Nanobody design against a PadR family transcription regulator

The target is the transcription regulator PadR N-terminal domain-containing protein of Dulcicalothrix desertica.

Target sequence: MYFYHRLMSKKLNKIDMLLLKSLAEKPLYGLKIEEEFNKLYNSDLSINSLYPNLEWLEKNEFISSWWVEEEFQGGKRRRCYELTPKGKQALEK

Starting nanobody, numbered sequentially along the chain: QVQLQESGGGLVQAGGSLRLSCAASGSIVSIYPVTWYRQAPGKQREWVATMGALGAAYYASSVEGRFTLSRDNAKNTVYLQMNSLKPEDTAVYYCNLYRAGKDYWGQGTQVTVSS

Predicted structure:
């Protein structure tokens, strides 16, 4: 995946900025981020192809997250993402 | 290296109120979400509420309208005001901060609501 090669980078790329824009109004969980991203940019990317960018953004503190429901054995839980103050400032440039 | 400490739990009759506190080391509640979870014996831990990094509060549907989050950035503390308590609110309440891929948990505080 091209985005894994950027884990050491400190610079936001185009996909990173579009993900931050997708989170500008309110926190979203991953499937909703995928939906908003694809609607805004007329694409059909899956959340799996966007996850490396979300991971990079969180490691570099542009976004943060929390779990809404704890996973029981074999179940699903949702991770909700939000801009940090740093992420919000990055959008305002 | 984040340390969290919950306080404010106790025994209360149904319809009563308690205020929980989550005190964090350092000045971090203003830049990271602080989340309350609860776990009753024999049940899975469930999400209760989150104070977002930008200051907005989010609630599980089972507590919305009864529980209120606030924060005091100078004291690096998030509060959970719990009103109209019901027996089903009985649980150990944990605060959590998630930073850069790592969870930080407090020790938990017991809330017991008698009928």
């Amino acid at each position: 995946m091209y985005f894994y090669h950027r884990l050491m980078s400190k610079k936001l790329n185009k996909i990173d900025m579009l993900l931050l824009k997708s989170l500008a109004e309110k926190p979203l969980y991953g499937l909703k981020i995928e939906e908003e991203f694809n609607k805004l940019y007329n694409s059909d990317l899956s959340i799996n192809s966007l996850y490396p960018n979300l991971e990079w953004l969180e490691k570099n503190e542009f976004i943060s997250s929390w779990w809404v429901e704890e996973e029981f054995q074999g179940g699903k839980r949702r991770r909700c993402y939000e801009l940090t103050p740093k992420g919000k400032q990055a959008l305002e440039k | 290296q984040v340390q969290l400490q919950e306080s404010g739990g106790g025994l209360v009759q149904a319809g009563g109120s308690l205020r929980l506190s989550c005190a964090a080391s350092g000045s971090i509640v203003s830049i990271y979400p602080v989340t309350w979870y609860r776990q009753a014996p024999g049940k899975q831990r469930e999400w209760v509420a989150t104070m977002g990094a930008l200051g907005a509060a989010y609630y599980a549907s089972s507590v919305e309208g009864r529980f209120t989050l606030s924060r005091d950035n100078a004291k690096n503390t998030v509060y959970l005001q719990m009103n109209s308590l019901k027996p089903e609110d009985t649980a150990v309440y944990y605060c959590n901060l998630y930073r850069a891929g790592k969870d930080y948990w407090g020790q938990g505080t017991q809330v017991t609501v008698s009928s």

However plausible they look, the structures and binding effects described here are predictions, not measurements.

Step 1. With Tyr58Gln/Tyr98Arg, predicted binding improved over the starting design. In CDR3, Tyr98 had lain against the target's Glu58 and Arg79, hydrogen-bonding to the latter. Arg98 instead formed a salt bridge to Glu58 and a hydrogen bond to Ser65, which may have outweighed its proximity to the positive Arg79. In CDR2, Gln58 only grazed the target's Pro27 and Trp66, where the tyrosine had packed. The binder's Ala100 gained contact with Lys59 and Glu61, while its Arg99 lost a salt bridge to Glu61. Neither mutation could be credited alone, and both entered the incumbent.

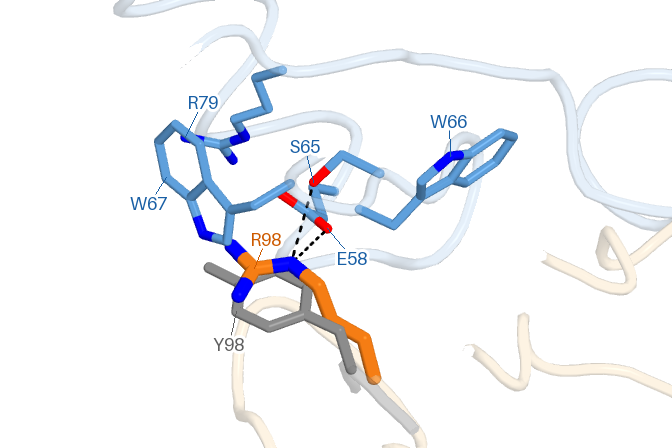
Tyr98Arg near Glu58, Ser65 and Arg79, with the old side chain gray, the new one orange and target residues blue. Only one of the repeated predictions is pictured each time, with dashes for its possible hydrogen bonds; only those that persist from model to model count as bonds in the text.

Step 2. Tyr32Asn gave what was likely a better binder than the incumbent. This CDR1 tyrosine had packed against and hydrogen-bonded to the target's Glu61, which the asparagine hardly reached. Elsewhere, the binder's Ile31 gained contact with Pro85, Leu54 with Lys88, and Arg98 with the Ser65 backbone. Losing the ring perhaps let the loops settle better. Asn32 was carried forward.

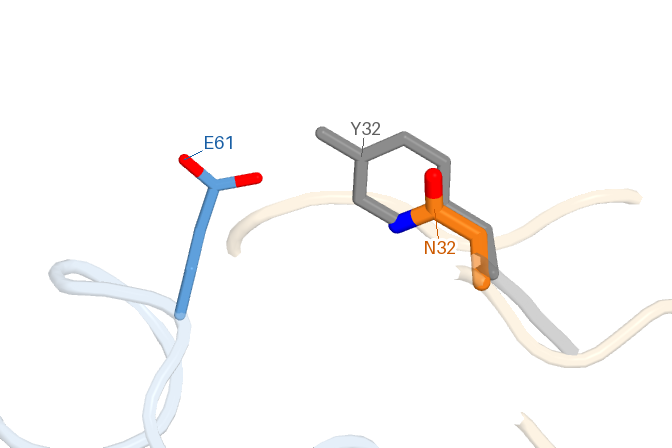
Tyr32Asn beside the target's Glu61.

Step 3. Pro33Arg left the modelled hold on the target much looser than the incumbent's. The CDR1 proline had rested on the target's Ser64 and Trp66, whereas arginine offered a hydrogen bond to Ser64. Despite some new packing elsewhere, the binder's Ile31 left Pro85, Leu54 left Leu83, and framework Trp47 lost its backbone hydrogen bond to Glu69. A compact ring probably suited this spot better, and proline stayed.

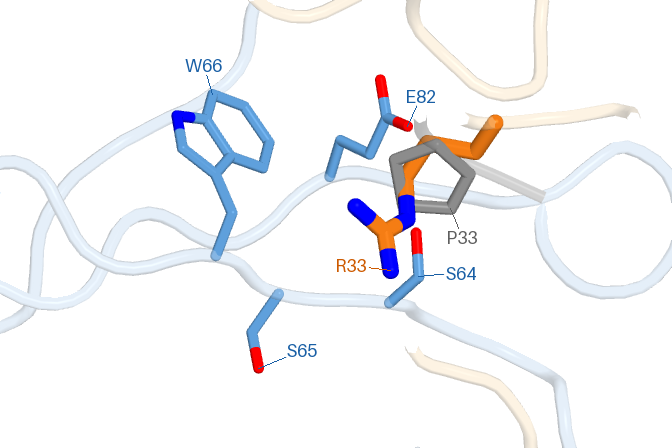
Pro33Arg with the target's Ser64, Ser65, Trp66 and Glu82.

Step 4. The computed effect of Ser30Trp/Gly52Tyr on binding was strongly unfavorable. Ser30 in CDR1 had only brushed the target's Pro85, and Gly52 in CDR2 its Glu82. The variant could not be placed reliably, so its contacts were unknown. Either ring might have crowded the interface, and neither was kept.

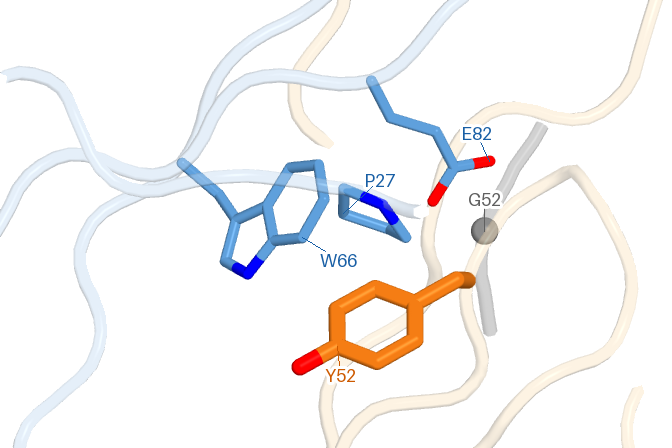
Gly52Tyr near the target's Pro27, Trp66 and Glu82.

Step 5. There was reason to expect much weaker binding from Gln58Val. In the incumbent, Gln58 lay against the target's Pro27, but with valine no dependable binding mode emerged. A short, branched side chain may have fitted poorly where tyrosine and glutamine had both been accommodated. Glutamine remained.

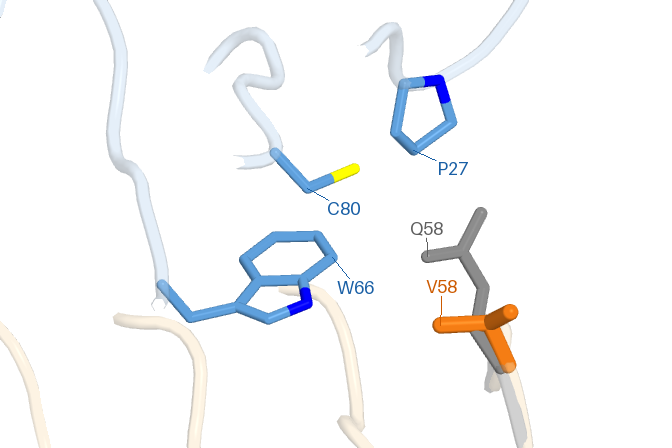
Gln58Val laid onto the earlier design's pose, near the target's Pro27, Trp66 and Cys80.

Step 6. With Ser30Arg/Arg98Met, predicted binding worsened sharply. Ser30 had contributed little, but methionine could reproduce neither Arg98's salt bridge to the target's Glu58 nor its side-chain hydrogen bonding to Ser65. That loss was a plausible cause, although the docking was uncertain and Arg30 could have shared the blame. The incumbent stood.

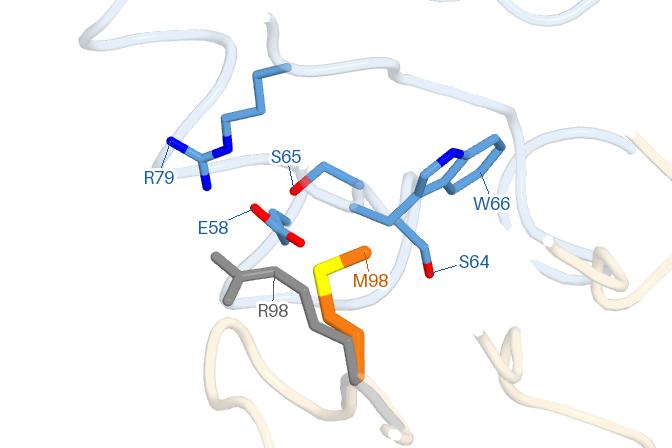
Arg98Met superposed on the earlier pose, with the target's Glu58, Ser65 and Arg79.

Step 7. Gly52Ser/Leu54Glu likely made a far poorer binder than the incumbent. Leu54, in CDR2, had covered the target's Leu83, Thr84, Pro85 and Lys88. Glutamate might have paired with that lysine, but would also have put charge on a largely nonpolar patch, while serine added bulk near Glu82. No trustworthy complex distinguished these effects, and both were dropped.

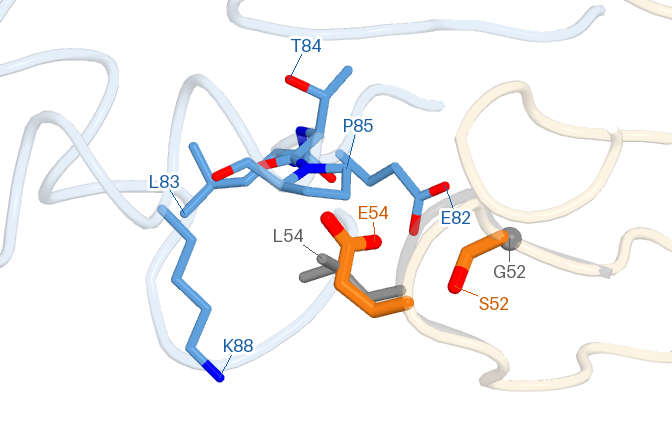
Gly52Ser/Leu54Glu on the earlier pose, beside the target's Glu82, Leu83, Pro85 and Lys88.

Step 8. Ile31Thr/Leu54Phe considerably loosened the predicted grip. Thr31 lost isoleucine's contact with the target's Pro85 and found no stable replacement. Phe54 kept Thr84 and Pro85 but traded Leu83 and Lys88 for Ser64 and Glu82, including a backbone hydrogen bond. The binder's Trp47 lost contacts with Trp66 and Glu69, and Ala53 with Thr84, suggesting a broader shift. The pair was discarded.

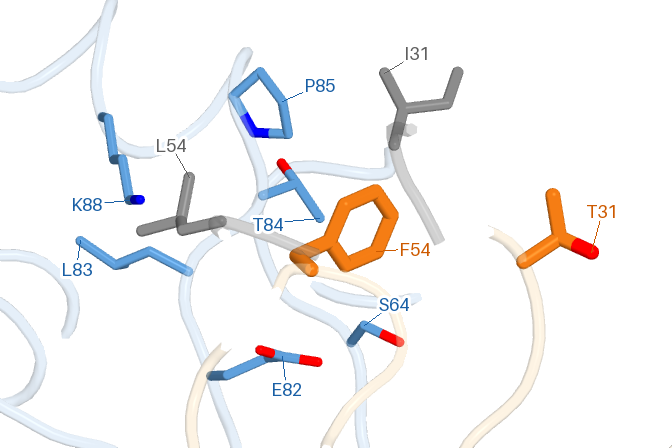
Ile31Thr/Leu54Phe with the target's Ser64, Glu82, Leu83, Thr84, Pro85 and Lys88.

Step 9. For Asn32Lys/Gly52Tyr, the modelled effect was heavily unfavorable. Lysine might have reached the target's Glu61, which Asn32 only skimmed, but the complex was too uncertain to tell. Tyr52, shared with step 4, again came under suspicion without being isolated. Neither mutation was retained.

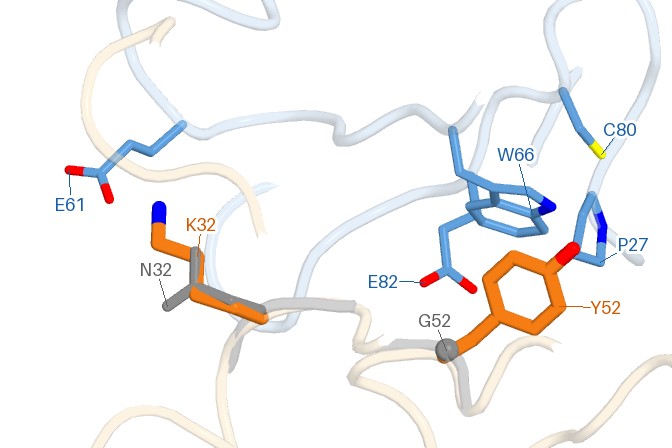
Asn32Lys/Gly52Tyr laid onto the earlier pose, near the target's Pro27, Glu61, Trp66 and Glu82.

Step 10. Thr50Trp/Gln58Val was expected to make binding far weaker. Thr50, in CDR2, had both packed against and hydrogen-bonded to the target's Trp66, an arrangement a bulky indole was unlikely to preserve. The variant had no reliable placement, and since Val58 alone had done badly, the cost of Trp50 was unknown. Both were set aside.

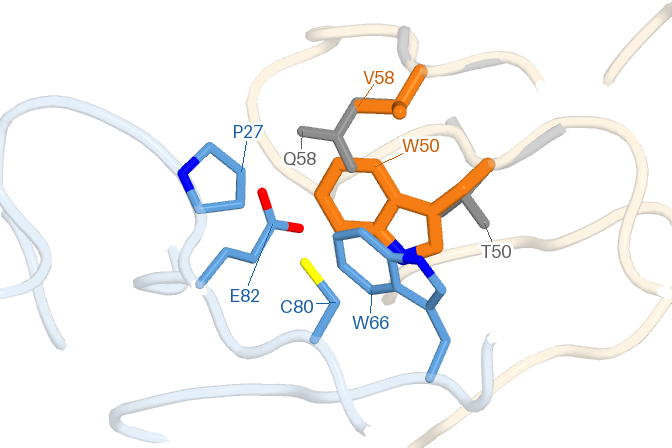
Thr50Trp/Gln58Val on the earlier pose, with the target's Pro27, Trp66, Cys80 and Glu82.

Step 11. With Gly52Leu, computed binding deteriorated greatly. Where glycine had scarcely met the target, leucine contacted Pro27, Trp66 and Glu82. However, the binder's Trp47 lost its backbone bond to Glu69, Ala53 left Thr84, and Leu54 left Lys88. A side chain here probably disturbed the seating of CDR2, consistent with the serine and tyrosine variants. Glycine stayed.

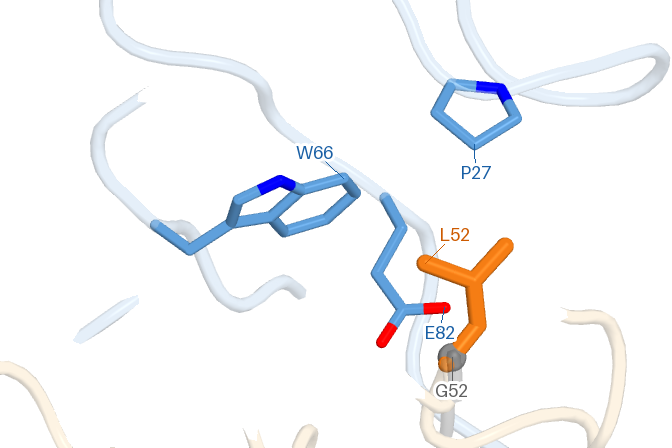
Gly52Leu among the target's Pro27, Trp66 and Glu82.

Step 12. Thr35Asp/Thr50Leu yielded what was likely a much poorer binder. Thr35 in CDR1 had lightly touched the target's Trp66, and Thr50 had hydrogen-bonded to it. Aspartate brought charge toward that ring and leucine removed the hydroxyl. Either could have mattered, but no convincing complex formed, and both threonines remained.

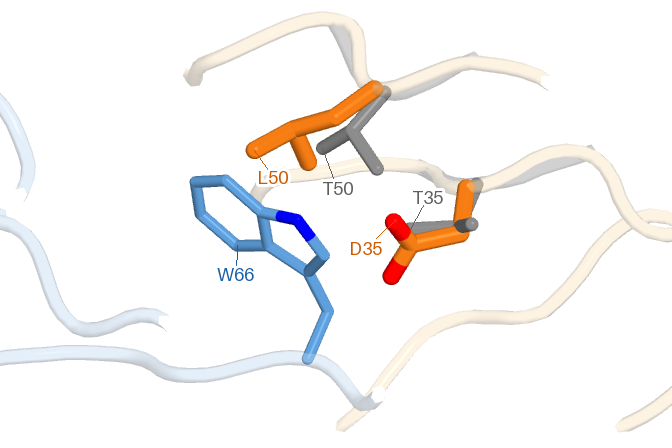
Thr35Asp/Thr50Leu superposed on the earlier pose, beside the target's Trp66.

Step 13. Gln58Leu/Ala100Lys left the predicted hold far looser, and the binding mode unresolved. Gln58 had contacted the target's Pro27, and Ala100 in CDR3 its Lys59 and Glu61. Lys100 could have met repulsion as readily as attraction there, while Leu58, like valine, lacked the polar tip of glutamine or tyrosine. Neither was adopted.

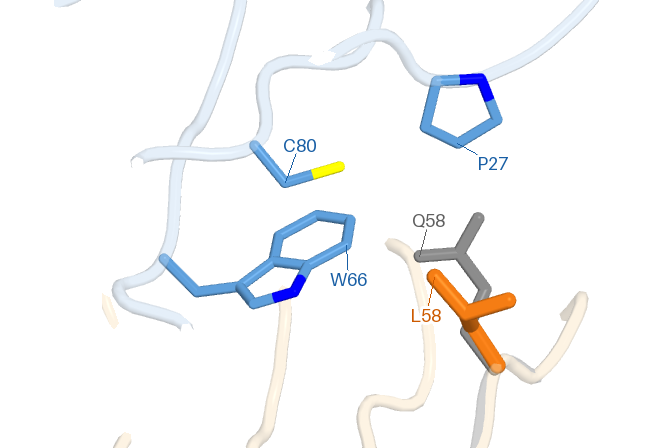
Gln58Leu on the earlier pose, near the target's Pro27, Trp66 and Cys80.

Step 14. The predicted effect of Pro33Leu/Arg98Asn was markedly unfavorable. It removed both the proline that sat on the target's Ser64 and Trp66 and the arginine that engaged Glu58 and Ser65. Short, neutral asparagine could not supply a salt bridge, though without a credible model the damage could not be apportioned. The incumbent was unchanged.

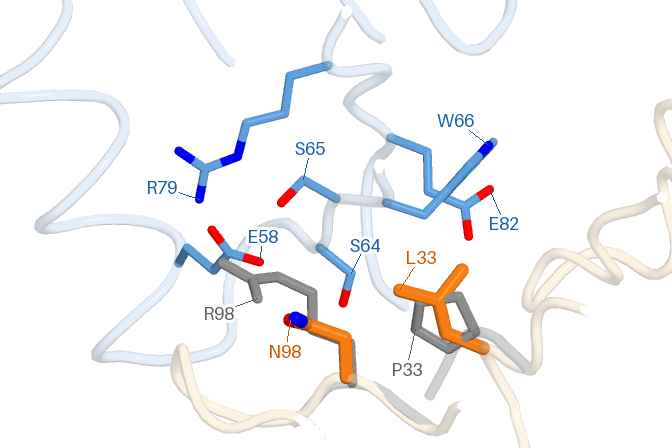
Pro33Leu/Arg98Asn laid onto the earlier pose, with the target's Glu58, Ser64, Ser65 and Trp66.

Step 15. There were grounds to expect much weaker binding from Ile31Val/Leu54Tyr. Both original residues had pressed against the target's Pro85. Valine may have been too short and tyrosine too bulky, echoing step 8, but the variant's position remained uncertain. Neither went forward.

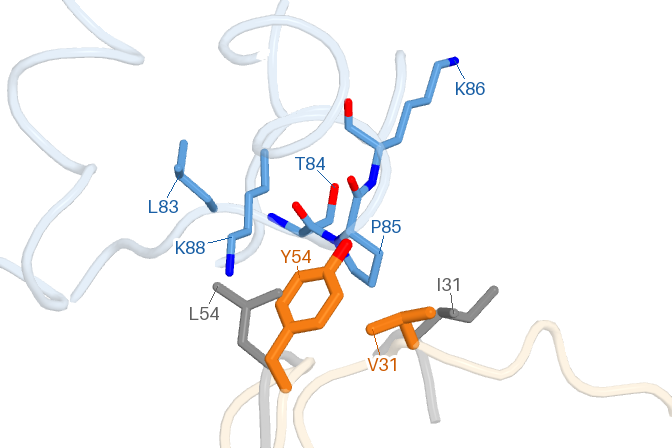
Ile31Val/Leu54Tyr on the earlier pose, beside the target's Leu83, Thr84, Pro85 and Lys88.

Step 16. With Ser30Pro/Leu54Arg, predicted binding fell steeply. Proline could have reshaped CDR1 where serine had grazed the target's Pro85, and arginine would have replaced leucine's nonpolar contacts with a positive charge near Lys88. No dependable complex settled the matter, and both were rejected.

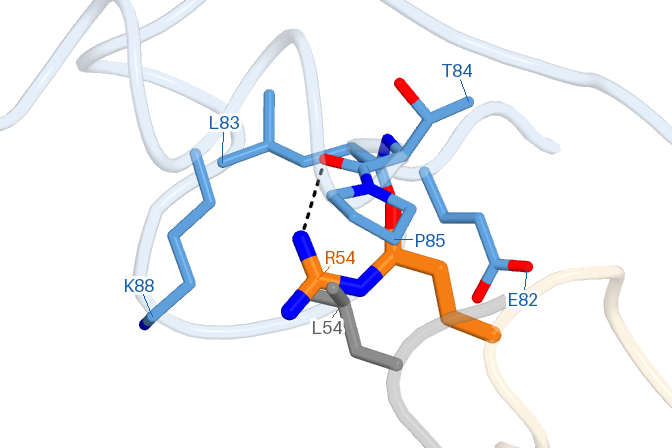
Leu54Arg near the target's Glu82, Leu83, Thr84, Pro85 and Lys88.

Step 17. Ala53His was likely a far poorer binder than the incumbent. This CDR2 histidine kept alanine's backbone hydrogen bond to the target's Glu82, extended its packing from Thr84 across Glu82 to Pro85, and hydrogen-bonded to the Leu83 backbone. But the binder's Leu54 lost Leu83, and Trp47 lost both its Trp66 packing and its Glu69 bond. As with Leu52, local gains apparently came at the expense of the wider fit. Alanine stayed.

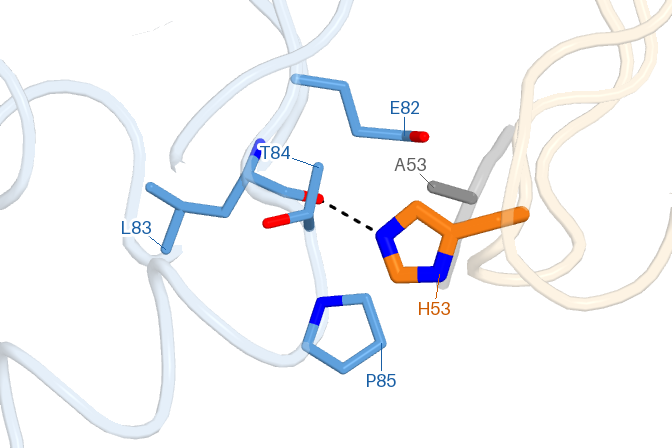
Ala53His against the target's Glu82, Leu83, Thr84 and Pro85.

The best design was therefore that of step 2, Tyr32Asn/Tyr58Gln/Tyr98Arg. It was predicted to bind far better than the start, with moderate confidence in its interface.

Final sequence: QVQLQESGGGLVQAGGSLRLSCAASGSIVSINPVTWYRQAPGKQREWVATMGALGAAQYASSVEGRFTLSRDNAKNTVYLQMNSLKPEDTAVYYCNLRRAGKDYWGQGTQVTVSS

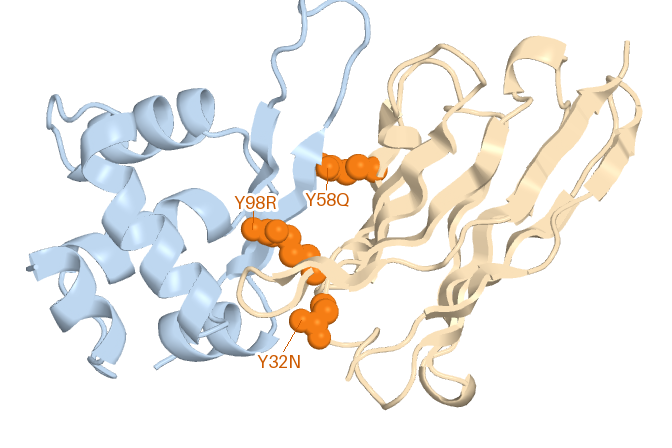
The final complex, with the target pale blue, the binder pale orange and side chains differing from the start as orange spheres.

The predictions favored a binder that surrounded the target's Trp66 with a compact Pro33, a hydrogen-bonding Thr50 and an aromatic Trp47. They favored aliphatic Ile31 and Leu54 against Pro85 and its neighbors, Gln58 over valine against Pro27, and asparagine over tyrosine at binder position 32. Positive side chains met the target's acids in the final model: Arg98 with Glu58, Arg99 once more with Glu61, and framework Lys43 and Arg45 with Glu71 and Glu69. The binder's Tyr37, Trp47 and Ala53 added hydrogen bonds involving backbone atoms.

The clearest things to avoid, each tested alone, were arginine at binder position 33, valine at 58 and added bulk at 52 or 53. Replacing Thr50, Leu54 or Arg98 was also disfavored, though only in paired mutations. On this target, the predictions favored preserving the overall fit over adding contacts at any one residue.